# Substitutions in a nanobody modelled against molybdopterin-guanine dinucleotide biosynthesis protein B

The target was molybdopterin-guanine dinucleotide biosynthesis protein B from *Desulfurella*.

Target sequence: MIFGGFKMSYVLGVIGHSNAGKTTLIEHIIAELKKENKLIGAIKHDVHDFEIDHKGKDTYRLKSAGASCVAISSQNKWALIQDVDKEKALKEILSFFDYCDYVFVEGYKLEDIPKIEVYRSEFSYTPLVQSGIENVILVVTDEPQRHFGVPTRHIDDYKGIVEFIKHHEHVSKMKK

Starting nanobody, numbered sequentially like the target: EVQLVESGGGLVQAGGSLRLSCVASGIILGNGLHAWYRQPPGNERDWVATIEGSQTAYADSVKGRFTVSRDNAKNTLYLQMNSLEPEDTATYYCWDQDYNIWGQGTLVTVSS

A model of the two together, with the target as the first chain:
């Protein structure tokens, strides 16, 4: 019987208040991991309506004409935009990321995944780790001396943050 | 003017039920993260429940008794409180994460 062989993606949430610097942090983390030839996925939870296509494109025109689902495909990539009656579960979306070494998830604050909270004192007086958000493994903050009940790193300590993530990944895999 | 206004508090017998409302004005609640907190008399403010999109989380002390929900058509957050106990006596506050604003609170008193 053959066991293993599937590489499970390391899925890590990045949460925080609007404009706290979540996307900037994810960009820096991706850049560091890319140096090691890692395959990296990213997912953004948008709790509001969004538009990703461009006016004037064929797919945008077809969608505007009433298509409920459009796709575009080429030799190197493809994309799908689909109307849904209810929001897709994160687990369903993650099934497209099986080939990635890491998947960073911006938002989905109540999902049962390990998370980093980005906390800036100027934008929030109540950390999310204190608002019923579970499995926060690190707070990345401009106030690293403040006690949050979990480890902290300064918002600009990108190497320290990536080192923390890799350590957490390693420990998580050993417990399997 | 952005504000949250709680209502529905009052005096209730142990075992009873109340439904709190939090009406938002000046913002649209949408599917964002919102929470209920409570402050018992003479004590610190405690987290009660959180909602984001269709997902919810609850403090252990209220699981199975309290339900948080949101009606976007009415721009209103709700807290349904069942099987109330004297220990649930507190001022209840709603919180909007995106704007980091609090309501003024509504008092709930549970008599034995």
């Amino acid at each position: 019987m053959i066991f293993g062989g599937f590489k499970m993606s390391y899925v890590l949430g990045v949460i925080g208040h609007s404009n706290a610097g979540k996307t900037t942090l994810i960009e820096h983390i991706i850049a560091e991991l890319k140096k090691e030839n890692k395959l990296i996925g990213a997912i953004k939870h948008d709790v509001h309506d969004f538009e990703i296509d461009h006016k004037g494109k064929d797919t945008y025109r077809l969608k505007s004409a009433g298509a409920s689902c459009v796709a575009i495909s080429s030799q190197n990539k493809w994309a799908l935009i689909q109307d849904v009656d209810k929001e897709k579960a994160l687990k369903e979306i993650l099934s497209f990321f099986d080939y990635c070494d890491y998947v960073f998830v911006e938002g989905y604050k109540l999902e049962d995944i390990p998370k980093i909270e980005v906390y800036r004192s100027e934008f929030s007086y109540t950390p999310l780790v204190q608002s019923g958000i579970e499995n926060v493994i690190l707070v990345v903050t401009d106030e690293p001396q403040r006690h949050f009940g979990v480890p902290t790193r300064h918002i600009d300590d990108y190497k320290g943050i990536v080192e923390f993530i890799k350590h957490h990944e390693h420990v998580s895999k050993m417990k399997k | 003017e952005v504000q949250l206004v709680e209502s529905g508090g009052g005096l209730v017998q142990a075992g009873g039920s109340l439904r709190l409302s939090c009406v938002a004005s000046g913002i649209i609640l949408g599917n964002g993260l919102h929470a209920w907190y409570r402050q018992p008399p003479g004590n610190e403010r405690d987290w009660v429940a959180t909602i984001e999109g269709s997902q919810t989380a609850y403090a252990d002390s209220v699981k199975g008794r309290f339900t948080v929900s949101r009606d976007n058509a009415k721009n209103t957050l709700y807290l349904q409180m069942n099987s109330l106990e004297p220990e649930d006596t507190a001022t209840y506050y709603c919180w909007d994460q995106d704007y980091n604003i609090w309501g003024q609170g509504t008092l709930v008193t549970v008599s034995s």

All structures and binding outcomes described here were computed, and none was measured in an assay.

## 1. L33M/E52D/N100L

The predicted interaction between the target and the L33M/E52D/N100L variant suffered. These substitutions altered a side chain in each CDR, but neither the variant nor the starting nanobody could be placed reliably, so contacts offered no explanation. The starting sequence remained the baseline.

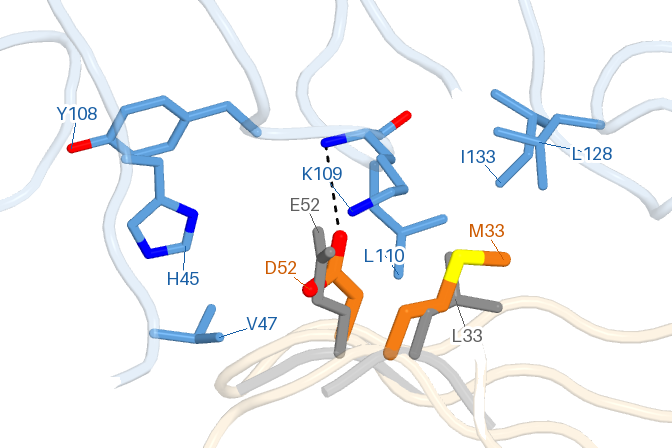
E52D and L33M near target K109, L110 and L128, with old side chains gray, new ones orange and target residues blue. In every panel, a dashed line is a polar contact in that particular model; the text goes by what most predictions agree on, which may be fewer bonds.

## 2. N31Y/G32E

The N31Y/G32E variant was compared with the baseline, and its predicted binding was judged worse. CDR1 gained an aromatic ring and an acid in place of a flexible glycine, yet the binding mode stayed uncertain. Both were discarded.

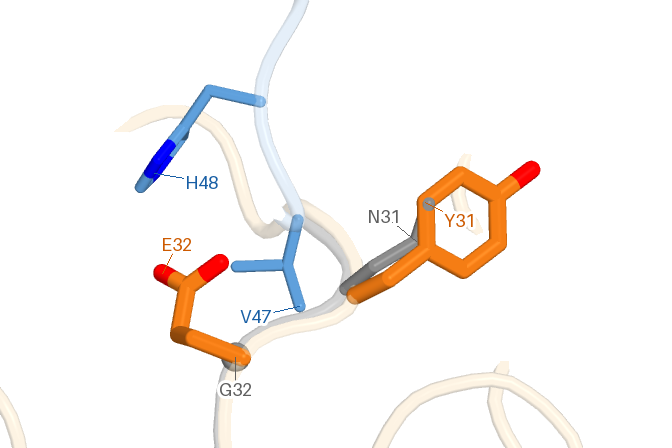
G32E and N31Y near target V47 and H48.

## 3. E52N/Q55H/T56S

The binder was changed by E52N/Q55H/T56S, and modelled binding was impaired. This set removed a negative charge from CDR2 and reshaped nearby polar side chains. With no dependable pose, the cause was unclear, and the baseline stood.

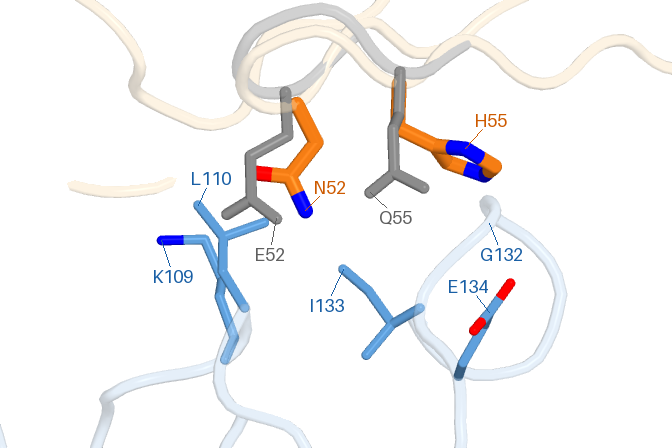
E52N and Q55H near target K109, L110 and I133, with the old binder laid onto the new pose.

## 4. N31M/L33D/I51M

Where N31M/L33D/I51M was introduced, predicted affinity slipped. A hydrophobic CDR1 residue became charged, and methionines entered CDR1 and CDR2. The binder again lacked a credible placement, and the variant was dropped.

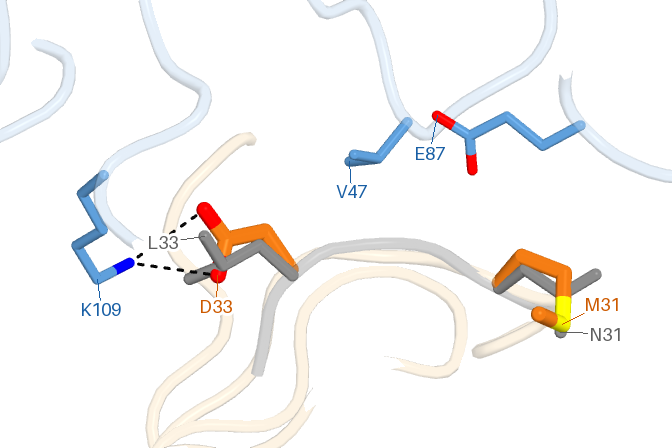
L33D and N31M near target V47, E87 and K109, with the old binder laid onto the new pose.

## 5. G32N/Q55K

The modelled interaction between the target and the G32N/Q55K variant benefited. A well-defined pose emerged, with N32 of CDR1 against target V47 and K55 of CDR2 against target L110. Asparagine may have restrained the loop, while lysine's long aliphatic stem suited a leucine neighbour. Their contributions could not be separated, and both entered the baseline.

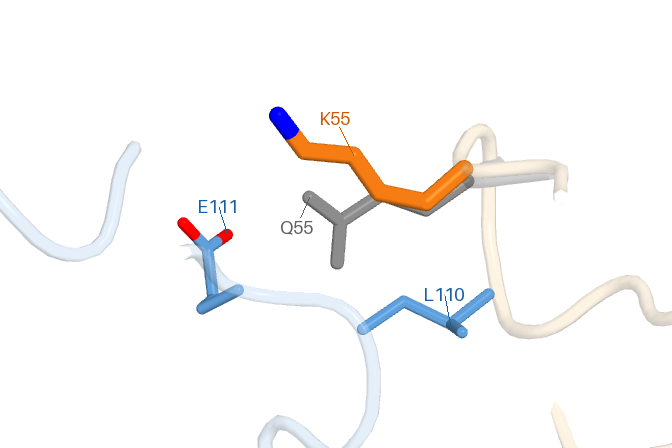
Q55K beside target L110 and E111.

## 6. L33F/A57P

Against this baseline, predicted binding of the L33F/A57P variant was judged worse. Binder L33 had rested against target K109 and L128, and binder A57 had grazed target L110 and G132. The pose now became uncertain. Proline may have distorted the end of CDR2, although it was not tested alone. Neither substitution was kept.

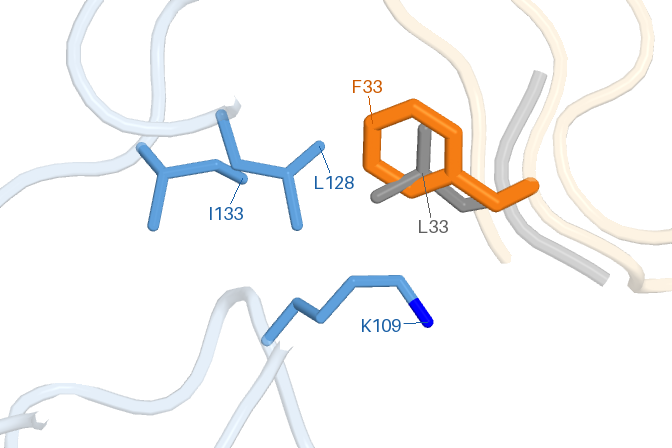
L33F near target K109, L128 and I133.

## 7. I51V/K55T

The binder received I51V/K55T, and a large impairment of binding was predicted. In CDR2, I51 had only brushed target L110, whereas K55 had lain against it. Both side chains were shortened, and the placement became unreliable, perhaps because threonine lacked lysine's reach. The baseline was retained.

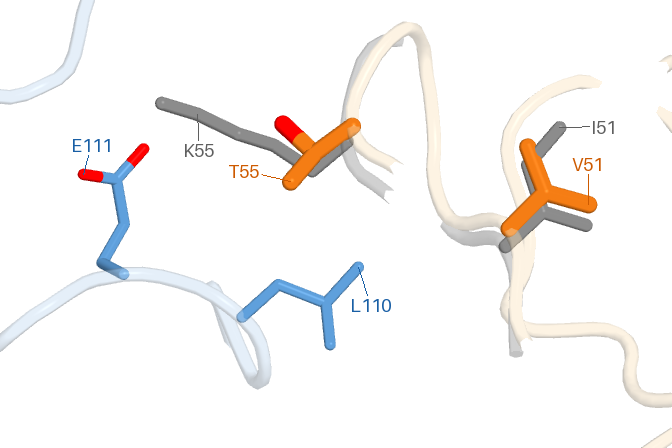
K55T and I51V near target L110 and E111.

## 8. L33F/Q97Y/N100D

With L33F/Q97Y/N100D, predicted affinity climbed sharply. Binder F33 kept leucine's contacts with target K109 and L128 and extended to S131 and I133. In CDR3, Q97 had touched target L128 and hydrogen-bonded to the G16 backbone. Y97 spread across target G16, H17, K109, S124 and L128 and bonded to the H17 backbone. At binder position 100, the hydrogen bond moved from the target's F123 backbone to that of Y125, and packing shifted from Y125 to S124.

Elsewhere, binder K55 gained a salt bridge to target E111, while binder N31 and E52 lost packing against target V47 and L110, respectively. The larger rings plausibly filled the interface better, which also cast suspicion on proline in variant 6. The whole set was carried forward.

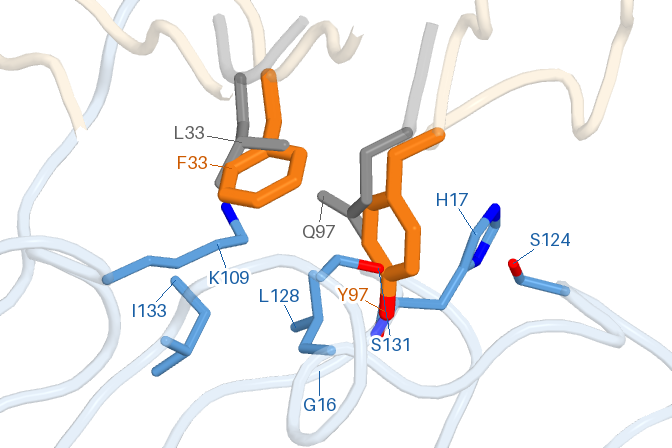
Q97Y and L33F among target G16, H17, K109, L128 and I133.

## 9. E52D/Y97F

The computed interaction between the target and the E52D/Y97F variant suffered greatly. Binder E52 had lain along target K109 and formed a salt bridge with it, and binder Y97 had bonded to the target's H17 backbone. No trustworthy pose remained. Aspartate may have been too short for the bridge, and phenylalanine lacked the hydroxyl. Both were rejected.

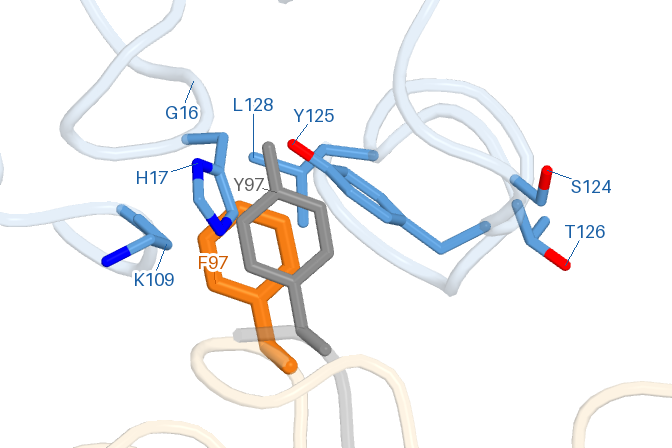
Y97F near target G16, H17, K109 and L128.

## 10. T56I/Y97F/D98E

The T56I/Y97F/D98E variant was set against the baseline, and its modelled binding was judged worse. Binder position 56 still only skimmed target L110. F97 kept most of tyrosine's packing but lost target S124 and the bond to the H17 backbone. Binder E98 retained its backbone bond to target H17 and added a bond to S18.

The missing hydroxyl was a plausible cost. Because the pose survived with F97 here, E52D probably contributed to its loss in variant 9. The baseline was unchanged.

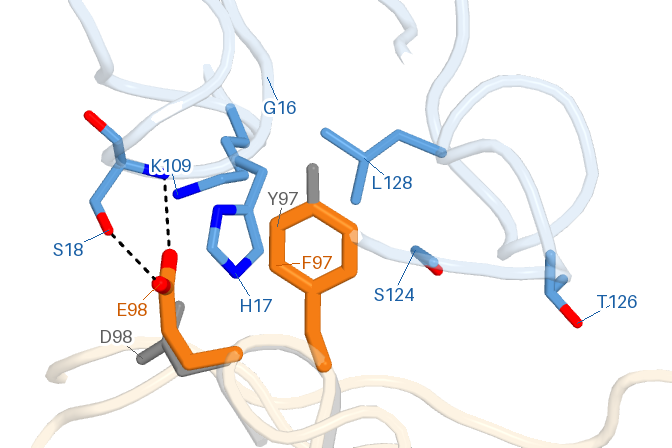
Y97F and D98E near target G16, H17, S18 and L128.

## 11. N31L/K55R/D100E

The binder was altered by N31L/K55R/D100E, and a severe impairment of binding was predicted. Binder L31 met target V47 more fully than asparagine had. R55 kept lysine's contacts and added target Y108 and a salt bridge to E87. E100 kept the bond to the target's Y125 backbone, lay against that residue and bonded to T126, although it and binder Y97 both left target S124. These mostly richer contacts did not explain the result, and the variant was discarded.

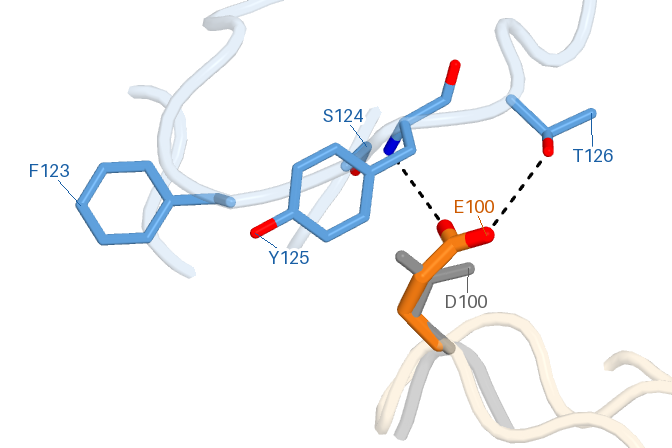
D100E beside target S124, Y125 and T126.

## 12. F33E/T56V/D98N

Where F33E/T56V/D98N was introduced, expected affinity fell steeply. The model no longer placed the binder reliably. Binder T56 had been peripheral and D98 had bonded through its backbone, so the likeliest cause was a charge replacing F33 beside hydrophobic target L128 and I133. None was retained.

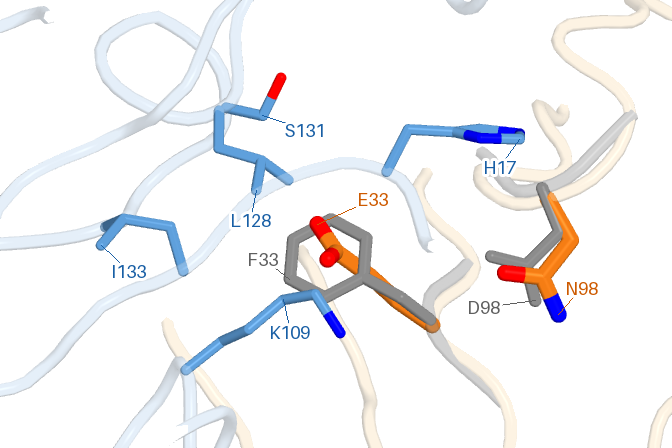
F33E and D98N near target H17, L128 and I133, with the variant laid onto the earlier pose.

## 13. F33L/Y97H

The predicted interaction between the target and the F33L/Y97H variant suffered heavily. Binder L33 no longer reached target S131 or I133, and H97 retained only target L128. Binder D100 gained contact with target Y125, but the smaller side chains apparently left too much surface uncovered. The baseline kept both original rings.

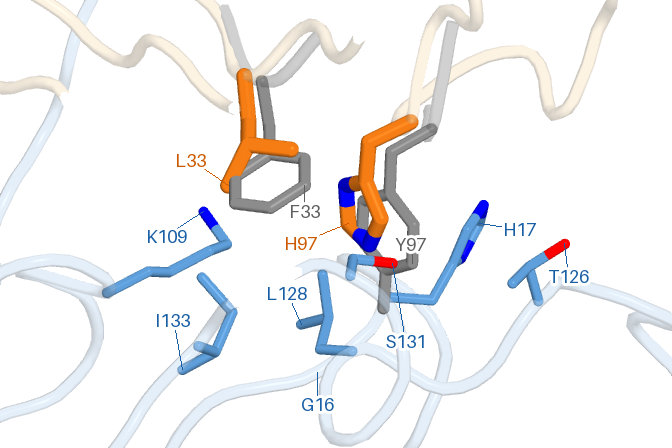
Y97H and F33L near target H17, K109, L128 and I133.

## 14. T50W/E52D/Y97L

Relative to the baseline, computed binding of the T50W/E52D/Y97L variant was judged far worse. Binder T50 had touched target L110 and bonded to the S131 backbone. Tryptophan may have crowded that site, but the K109 salt bridge partner was also shortened and the CDR3 tyrosine removed. The pose became uncertain, no single cause could be assigned, and the set was dropped.

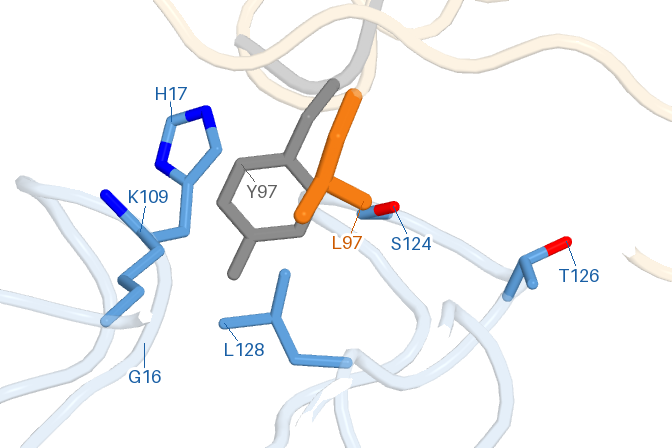
Y97L near target G16, H17, K109 and L128, with the variant laid onto the earlier pose.

## 15. T50F/A57V/D98E

The binder was changed by T50F/A57V/D98E, and enhanced binding was predicted. In CDR2, F50 gave up threonine's hydrogen bond but covered target L110, G132 and I133, while V57 met L110 more firmly than alanine had. Binder E98 kept its backbone bond and added packing against target H17 and hydrogen bonds to H17 and S18.

Binder N31 regained packing against target V47 and bonded to its backbone, and binder F33 traded target S131 for L110. Framework Y37 lost bonds to the target's Q130 backbone and S131 side chain. Better hydrophobic coverage and glutamate's reach probably outweighed these losses, although E98 had not rescued variant 10. All were adopted.

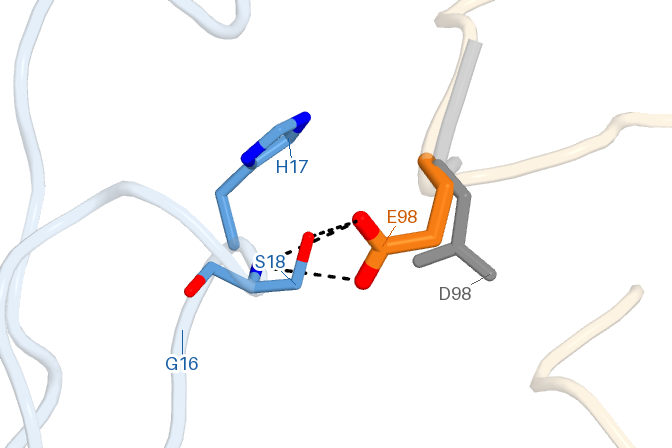
D98E beside target G16, H17 and S18.

## The resulting design

Variant 15 was the best overall, with a confidently modelled interface and far better predicted binding than the start. It carried G32N/L33F/T50F/Q55K/A57V/Q97Y/D98E/N100D.

Final sequence: EVQLVESGGGLVQAGGSLRLSCVASGIILGNNFHAWYRQPPGNERDWVAFIEGSKTVYADSVKGRFTVSRDNAKNTLYLQMNSLEPEDTATYYCWDYEYDIWGQGTLVTVSS

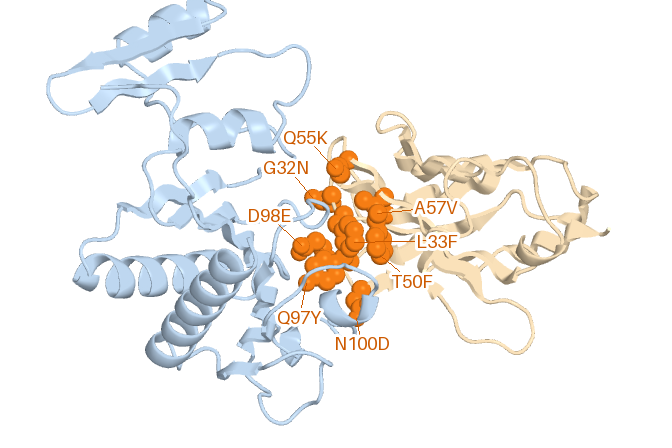
The final complex, with the target pale blue, the binder pale orange and side chains differing from the start as orange spheres.

Although no substitution was tested alone, the predictions favored hydrophobic cover over target L110, L128 and I133, supplied by phenylalanines at binder positions 33 and 50, valine at 57 and lysine at 55. Framework W47 and CDR3 W95 bordered this patch at target G132 and S131.

Polar contacts surrounded it. The target's G16–S18 loop was best served by tyrosine at binder position 97, offering both a ring and a hydroxyl, with glutamate at 98. Binder E52 paired with target K109, D100 bonded to the target's Y125 backbone, and N31 and N32 bonded to target V47 and H48.

The predictions disfavored variants with a charge at binder position 33, a replacement for Y97, shorter side chains at 52 or 55, tryptophan at 50 or proline at 57. The N31L/K55R/D100E set also fared poorly, so additional contacts alone did not ensure better predicted binding.